Changes to a minibinder against a thioesterase domain-containing protein

A phenylalanine, set among β-strands that also carry leucines, threonines, arginines and lysines, marks the site examined here on a thioesterase domain-containing protein from Alphaproteobacteria. The starting design is a 64-residue minibinder that meets this surface with two helices and their adjoining loops.

Target sequence: MTEARDTQKGEQQKPAIPSPRPPEALDGFTAMELRDPFEAFVGPLYTETAENDGLERLEAFRVDDRHVDADGKLHPGMLMTFADAVVGSTAWNATGRKPCVTLSMQTSYTGTAKVGDLVTARTRLTRKTRAIVFCAADFFVDDELICQATSLWKVLGEH

Starting binder sequence: HRRRPRLTPEERAAAMQALEDVINALEAYGLDDGSRFSEADYAEMEAQLAILRSGEDLEDDDDR

Modelled complex:
């Protein structure tokens, strides 16, 4: 038997994408497209189904055991991760779907959440220029503000 | 024309600080990999910082 496997050829060095958790049915929301392994690792993330210009949107995620610290409270790093994902979507919409990268993300934490809570965000475009997009977001659990963010993004691609 | 400012005072201050920090870091350390920032991008960031510092009302993108 001479069936040699070509297992020694240069294997592609792509990051493994973890299997995402299945999305739940959530009225008024649809699962956001998973854009990279990090979003798959922390997701699903949701955006509202209502159509608009994308410059002010509602987004959400359900807190689970991946998102909390040892005391069962939502980790602020997960809030920053969520902020980056949803603000980035607003910047993308604001530029006519041009790729954007984060320049600055500033967050202030005023509350907490726990496993089972639905964290919602209201994101909005605050200013747009040729190369720089300004955004803001407010984050809530049960209508209580838990975090505020401001952000700058660099537009990539043609101008 | 009616203008609707989109930045709150706190958001304006945060944006000014963020622009200043990015500009200063790039000037001091040259750590942009050249793929993210052109000379025009630097000029735009400086212009935006100057506008935000001036206190002028900001134009909306949908201005007519």
């Amino acid at each position: 038997m001479t069936e040699a496997r070509d297992t020694q050829k240069g294997e592609q060095q792509k990051p493994a994408i973890p299997s995402p958790r299945p999305p739940e049915a959530l009225d008024g929301f649809t699962a956001m497209e998973l854009r990279d392994p990090f979003e798959a690792f922390v997701g699903p993330l949701y955006t509202e189904t209502a159509e608009n210009d994308g410059l002010e949107r509602l987004e959400a995620f359900r807190v689970d055991d991946r998102h909390v610290d040892a005391d069962g409270k939502l980790h602020p790093g997960m809030l920053m991760t969520f902020a980056d994902a949803v603000v980035g979507s607003t910047a993308w919409n604001a530029t006519g779907r041009k790729p954007c990268v984060t320049l600055s993300m500033q967050t202030s934490y005023t509350g907490t959440a726990k496993v089972g809570d639905l964290v919602t965000a209201r994101t909005r475009l605050t200013r747009k220029t040729r190369a720089i997009v300004f955004c803001a977001a407010d984050f809530f659990v049960d209508d209580e503000l838990i975090c505020q963010a401001t952000s700058l993004w660099k537009v990539l691609g043609e101008h | 024309h009616r203008r609707r400012p989109r930045l709150t005072p706190e958001e304006r201050a945060a944006a000014m600080q963020a622009l200043e920090d990015v500009i200063n870091a790039l000037e001091a350390y040259g750590l942009d990999d050249g793929s993210r920032f052109s000379e025009a991008d630097y000029a735009e960031m400086e212009a935006q910082l100057a506008i935000l510092r001036s206190g002028e009302d900001l134009e909306d993108d949908d201005d007519r």

All structures and binding outcomes described here are computed, not measured. Each step modifies the best design so far, and residues numbered above 64 always belong to the target.

Step 1 combines F37W and E44A. The binder's loop residue Phe37 rests on target Leu103 and Lys154, while Glu44 in helix 2 hydrogen-bonds to Thr129 and the backbone of Arg130 and Ala131 and forms a salt bridge with Arg130. Due to these changes, the predicted interaction is undermined, and neither is kept. Trp37 retains the old contacts and adds Val101, but Ala44 only grazes the target. The lost polar bonds are the likely cause, although the two changes are not separated.

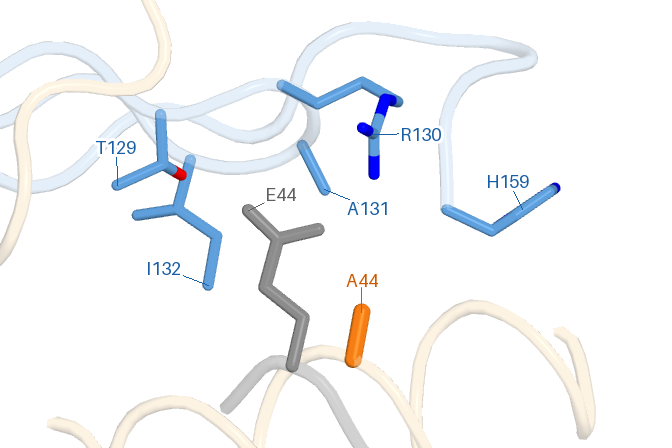
E44A beside target Thr129, Arg130 and Ala131, with the old side chain in gray, the new one in orange and target residues in blue. These views use one predicted model apiece and draw its polar contacts as dashes; a bond that most other predictions lack is treated as absent in the text.

Step 2 makes A15W in helix 1, where the binder's alanine lies against target Phe134. Of the two, the best design so far and the A15W variant, the better predicted binder is the former. The variant cannot be placed reliably on the target, which suggests that an indole ring does not fit where a methyl group sat.

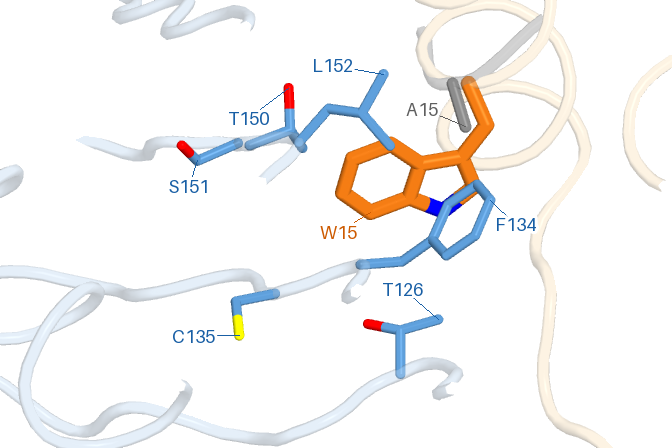
A15W with target Thr126, Phe134, Thr150 and Leu152.

Step 3 tests E11K. Binder Glu11, in helix 1, forms a salt bridge with target Arg124 and touches Ala136 and Thr150. Given E11K, binding is expected to be greatly diminished, and the change is dropped. No dependable complex emerges, plausibly because the lysine turns attraction to Arg124 into repulsion.

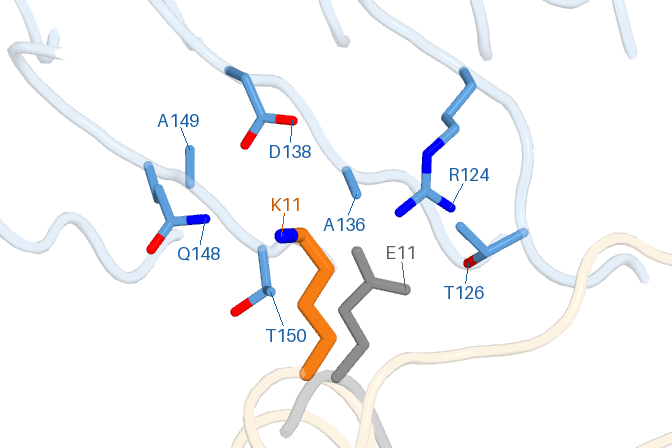
E11K with target Arg124, Ala136 and Thr150.

Step 4 introduces E10F at a helix 1 position that has no lasting contact with the target. This raises the binder's predicted affinity, and Phe10 is carried forward. The ring only brushes target Thr150, which Glu11 no longer packs against, while binder Arg6 gains a backbone-to-backbone hydrogen bond with Thr126. So light a contact does not fully explain the gain.

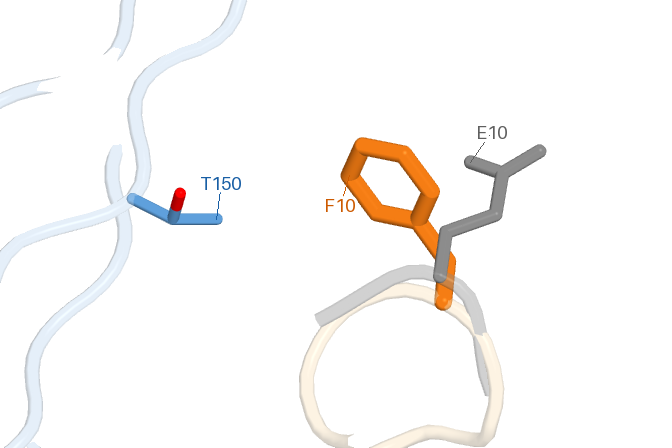
E10F with target Thr150.

Step 5 makes E44K, replacing the binder glutamate that hydrogen-bonds to the target loop from Thr129 to Ala131. The variant shows far poorer predicted binding and is discarded. Its position on the target is uncertain. A lysine side chain cannot accept hydrogen bonds from backbone amides, and its charge probably conflicts with Arg130.

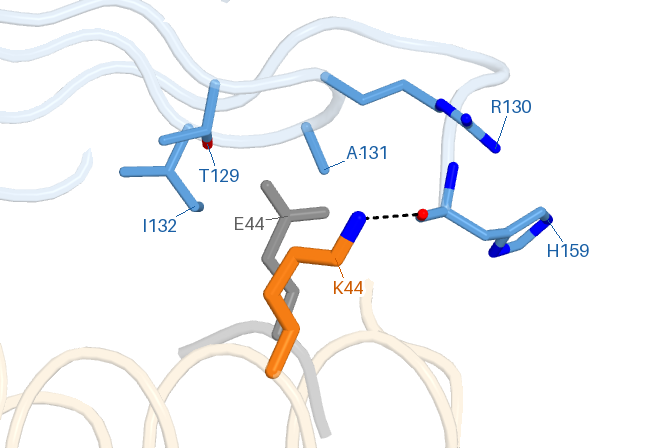
E44K with target Thr129, Arg130 and Ala131.

Step 6 tests A15V, again replacing the binder alanine that faces target Phe134. With valine in place, computed binding is far weaker than for the best design so far, so alanine stays. As with tryptophan, no reliable placement is found. The helix apparently lies too close to the target to admit even a modestly larger side chain, and valine's β-branching also suits a helix poorly.

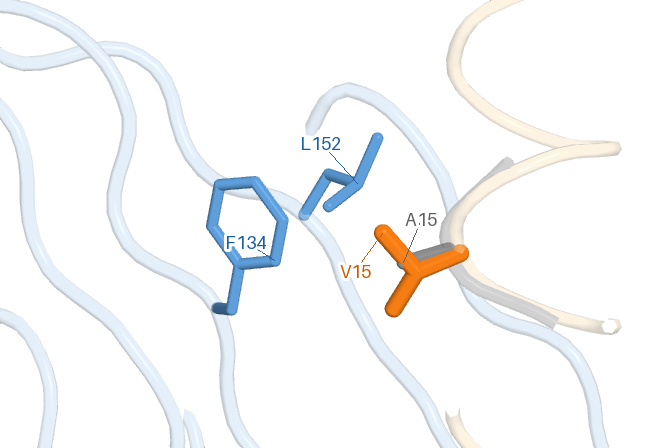
A15V with target Phe134 and Leu152.

Step 7 pairs E11D with E44D, shortening the binder glutamates that engage target Arg124 and the Thr129 loop, respectively. Due to this pair, the modelled interaction is severely undermined, and both glutamates remain. Asp11 holds the salt bridge but leaves Ala136, and Asp44 bonds to Thr129 but no longer to the backbone of Arg130 and Ala131. The binder's N-terminal loop also loses contacts. Since charge is conserved, reach seems to matter at one or both positions.

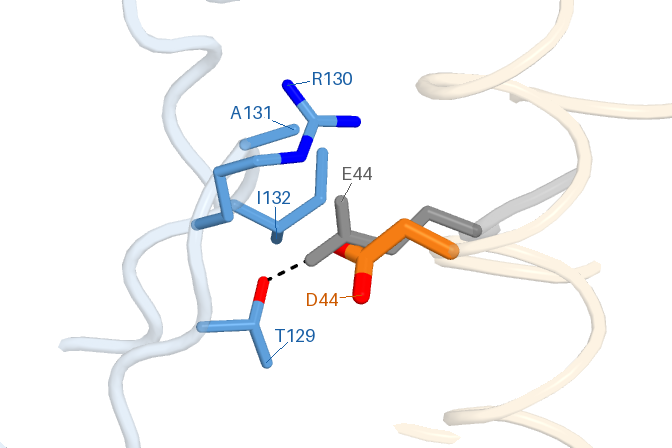
E44D with target Thr129, Arg130, Ala131 and Ile132.

Step 8 makes V22A in helix 1, where the binder's valine lightly touches target Leu103. Between this variant and the best design so far, the prediction favors the existing design. Ala22 still skims Leu103, and binder Phe10 and Glu11 settle against Thr150, but Arg6 loses its backbone bond to Thr126. Reduced hydrophobic bulk may be responsible, though the contacts give no clear answer.

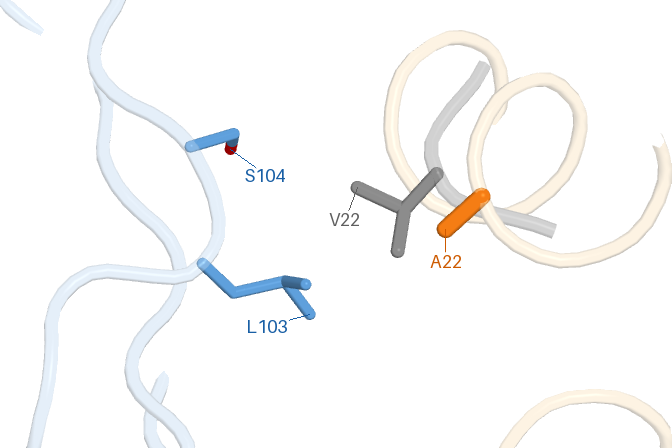
V22A with target Leu103 and Ser104.

Step 9 tests L19M. Binder Leu19, in helix 1, sits against target Phe134 and Leu152. Given methionine, binding is expected to be essentially unaltered, and leucine is retained. Met19 touches Leu152 but not Phe134, and the N-terminal loop gives up contacts with Leu125 and Thr126. Another hydrophobic side chain of similar size appears adequate here.

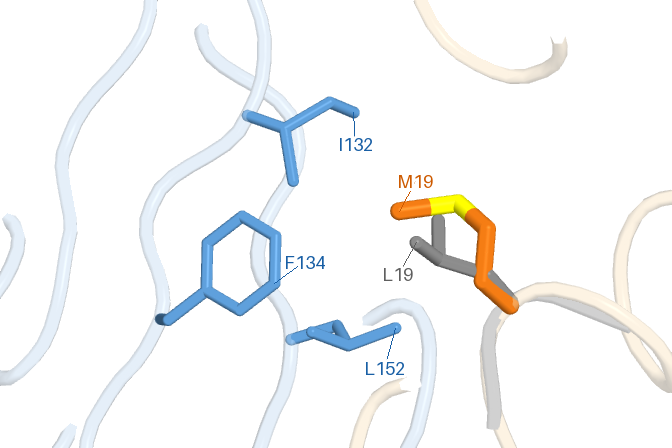
L19M with target Ile132, Phe134 and Leu152.

Step 10 combines L19P, at that same leucine, with D41N in helix 2, where the binder's aspartate forms a salt bridge with target Lys154. Introducing both sharply lowers predicted affinity, and they are rejected. The variant has no well-defined bound arrangement. Proline could disrupt helix 1 and asparagine removes the charge facing Lys154, so either or both may be responsible.

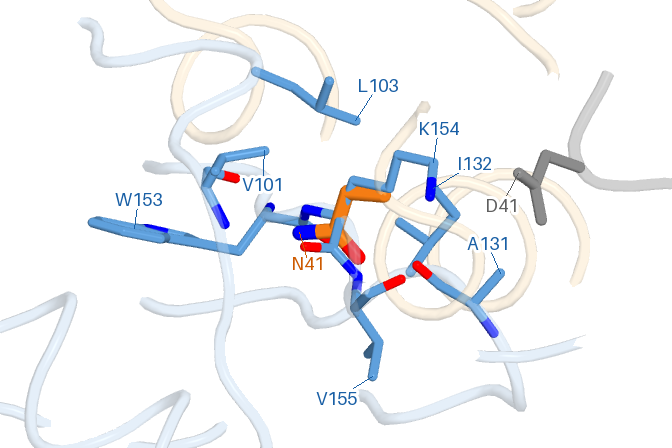
D41N with target Ala131, Ile132 and Lys154, with the variant superimposed on the earlier design's pose.

Step 11 makes F37D, replacing the binder ring that lies on target Leu103 and Lys154. The variant shows poorer computed binding and is set aside. Asp37 makes only glancing contact with target Gly157, Glu158 and His159, and binder Arg36 loses its backbone hydrogen bond to Lys154. Despite the lysine's charge, this patch seems to prefer a nonpolar group that covers the leucine and the lysine's hydrocarbon stem.

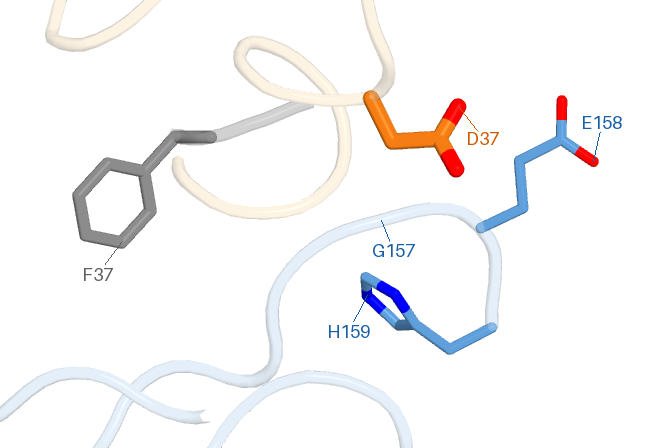
F37D with target Gly157, Glu158 and His159, with the old binder superimposed on the new pose.

Step 12 tests R2T near the binder's N-terminus, where the arginine just reaches the target's Asp53. With threonine in place, predicted binding is about the same as for the best design so far, which is kept. Thr2 has no persistent partner, and Arg6 loses its backbone bond to Thr126. Position 2 probably contributes little.

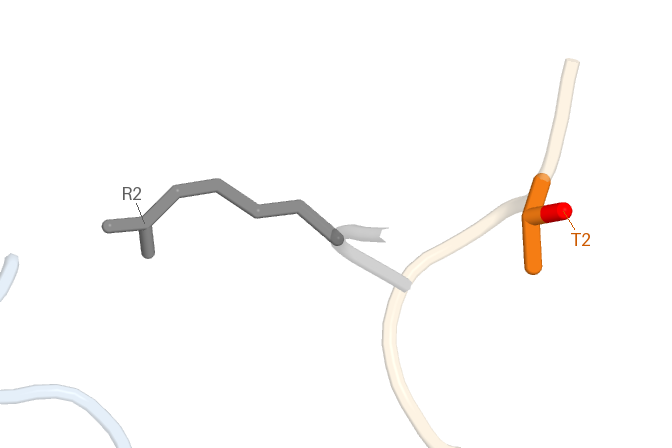
R2T with the old binder superimposed on the new pose and no target residue near enough to draw.

Step 13 combines P5H and L7N in the binder's N-terminal loop. Pro5 contacts target Leu125 and Thr126, and Leu7 contacts Thr126, Arg127 and Phe134. Due to these changes, the predicted interaction is weakened, and neither is adopted. His5 keeps Leu125, Asn7 exchanges its packing for a hydrogen bond to Thr126, and the Arg6 backbone bond to Thr126 disappears. Lost nonpolar coverage is a plausible cause, but it cannot be assigned to one change.

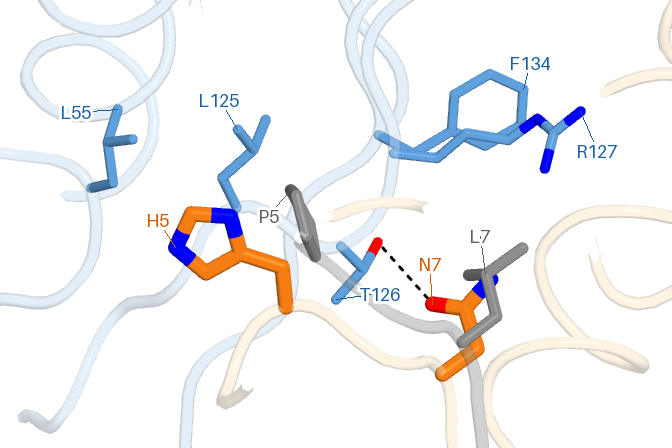
P5H and L7N with target Leu125, Thr126, Arg127 and Phe134.

Step 14 pairs P5A with Q48L. Binder Pro5 lies on target Leu125 and Thr126, while Gln48 in helix 2 hydrogen-bonds to Arg127 and touches Thr129. Of the variant and the best design so far, neither is predicted to be the better binder, so the design stays as it is. The Ala5 backbone bonds to Arg127, and Leu48 nestles against Thr129, Ile132 and Phe134. These gains may offset the hydrogen bonds lost at binder positions 6, 36 and 48.

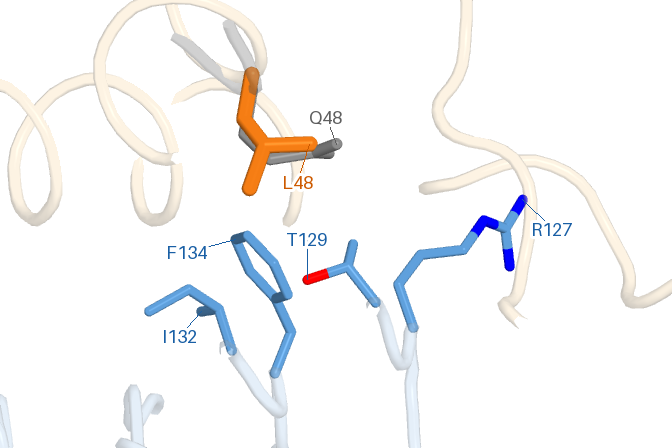
Q48L with target Arg127, Thr129, Ile132 and Phe134.

Step 15 combines E44D with E59F. Binder Glu44 bonds to the target's Thr129 loop, whereas Glu59, in the C-terminal loop, has only marginal contact with Arg127. Given both changes, binding is expected to be diminished, and they are dropped. Phe59 finds no stable contact, and Asp44 again keeps Thr129 but loses the bonds to the loop backbone. Binder Arg6 and Arg36 also lose backbone bonds. The result agrees with aspartate being too short at position 44, without isolating that effect.

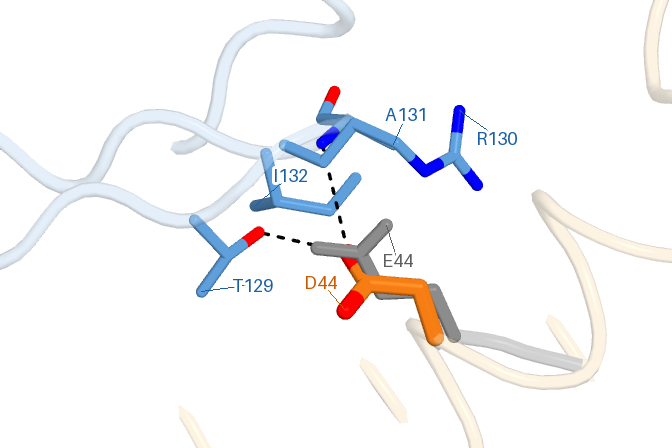
E44D beside target Thr129, Arg130 and Ala131.

Step 16 makes A18Q and Q48N. Binder Ala18, in helix 1, touches target Leu152, and Gln48 engages Arg127 and Thr129. Introducing the pair raises predicted affinity, and both changes are carried forward. The binder shifts on the target, rearranging its N-terminal contacts and bringing Phe10 against Thr150. Gln18 keeps Leu152 and hydrogen-bonds to Ser104 and to the side chain and backbone of Thr150, while Asn48 only brushes Thr129 and Phe134. A long, neutral amide suits these hydroxyl-bearing residues, although the contributions of the two changes cannot be separated.

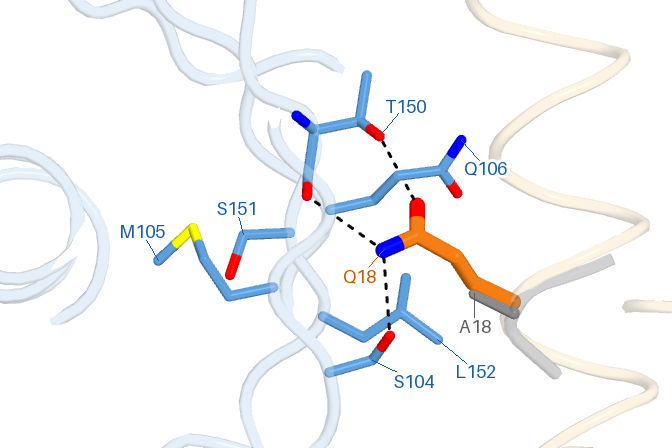
A18Q with target Ser104, Gln106, Thr150 and Leu152.

Step 17 tests A15L with E44Y, replacing the binder's alanine on target Phe134 and its glutamate at the Thr129 loop. The variant shows far poorer modelled binding and is discarded. It yields no trustworthy complex. Crowding at position 15 and loss of the carboxylate at position 44 would both fit the earlier steps.

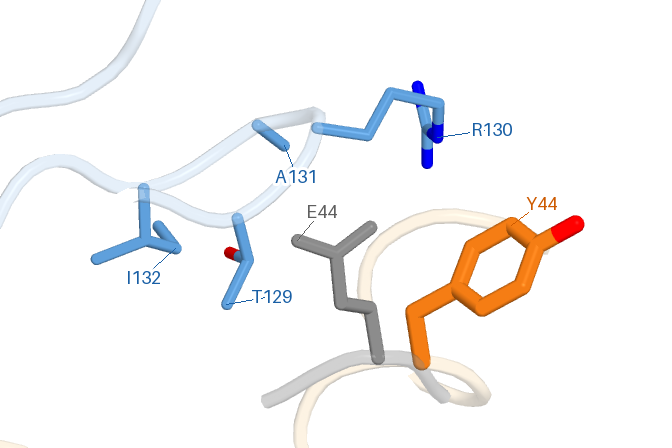
E44Y with target Thr129, Arg130 and Ala131, with the variant superimposed on the earlier design's pose.

Step 18 combines R6H and E11Q. In the current binder, loop residue Arg6 grazes target Arg127, and Glu11 pairs with Arg124 and touches Thr126. With both changes in place, predicted binding is weaker than for the best design so far, and neither is kept. His6 hydrogen-bonds to Arg124 and the Thr126 backbone, while Gln11 touches Ala136 and makes a hydrogen bond to Arg124 instead of a salt bridge. The missing charge may outweigh the new bonds, though binder Arg4, Pro5 and Phe10 lose contacts too.

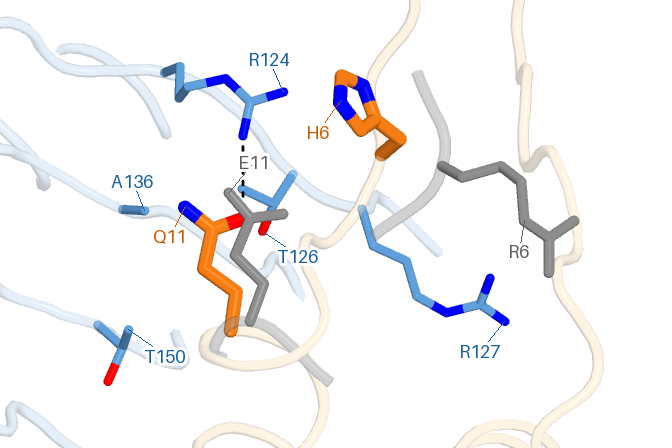
E11Q and R6H with target Arg124, Thr126, Arg127 and Ala136.

Step 19 makes R4L in the N-terminal loop, where the binder's arginine lies on target Leu125 and Thr126, close to the like charge of Arg127. Due to R4L, the predicted interaction is reinforced, and the change is kept. Leu4 rests against Leu125 and Arg127, and binder Leu7 regains Thr126, although binder Asp60 loses a hydrogen bond to the Lys128 backbone. Leucine probably relieves charge repulsion while giving Leu125 a nonpolar partner.

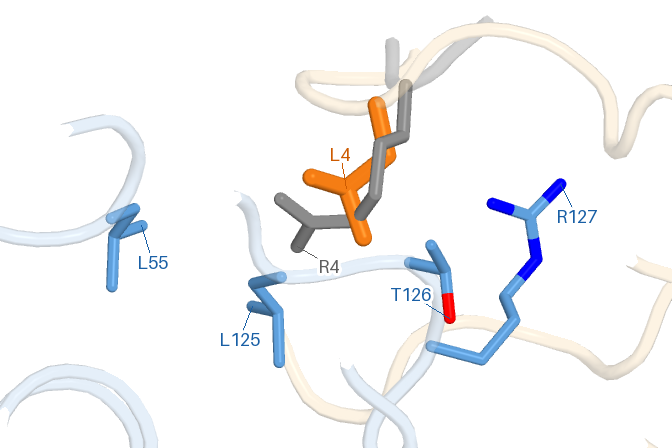
R4L with target Leu55, Leu125, Thr126 and Arg127.

The best design overall carries R4L, E10F, A18Q and Q48N. It is predicted to bind far better than the starting design, and its interface is modelled with confidence.

Final binder sequence: HRRLPRLTPFERAAAMQQLEDVINALEAYGLDDGSRFSEADYAEMEANLAILRSGEDLEDDDDR

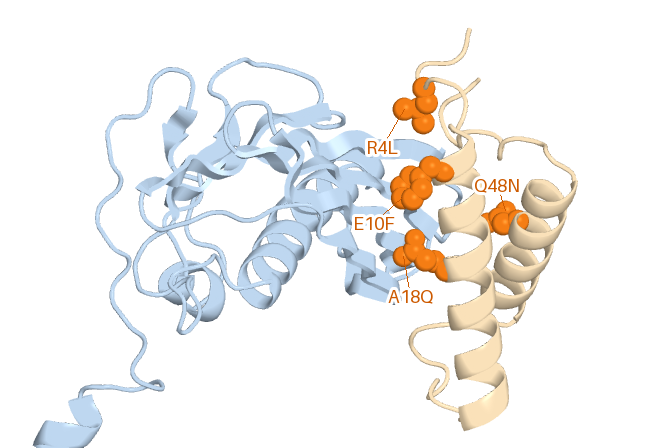
The whole final complex, with the target in pale blue, the binder in pale orange and side chains that differ from the start as orange spheres.

Taken together, the predictions favor a binder that covers the target's hydrophobic strand residues and places acidic side chains at the basic residues around them. Glutamate is preferred at binder position 11, opposite Arg124, and at position 44, where it reaches the backbone of Arg130 and Ala131. In the final model, binder Asp41 also pairs with Arg130 and Lys154, Asp57 with Arg127, and Asp61 with Lys128, although none of these aspartates is tested alone.

For packing, the predictions favor a small alanine at position 15 against Phe134, leucine or methionine at 19 against Leu152, and valine at 22 and phenylalanine at 37 near Leu103. At the edge of the site they favor nonpolar Leu4 and Phe10. Paired changes give more tentative support to Leu7 and to a glutamine at 18 bridging Ser104 and Thr150. The predictions argue against larger side chains at 15, positive charge at 4, 11 or 44, and aspartate at 37, and, less directly, against shortening or neutralizing Glu11 and Glu44 or placing proline within helix 1.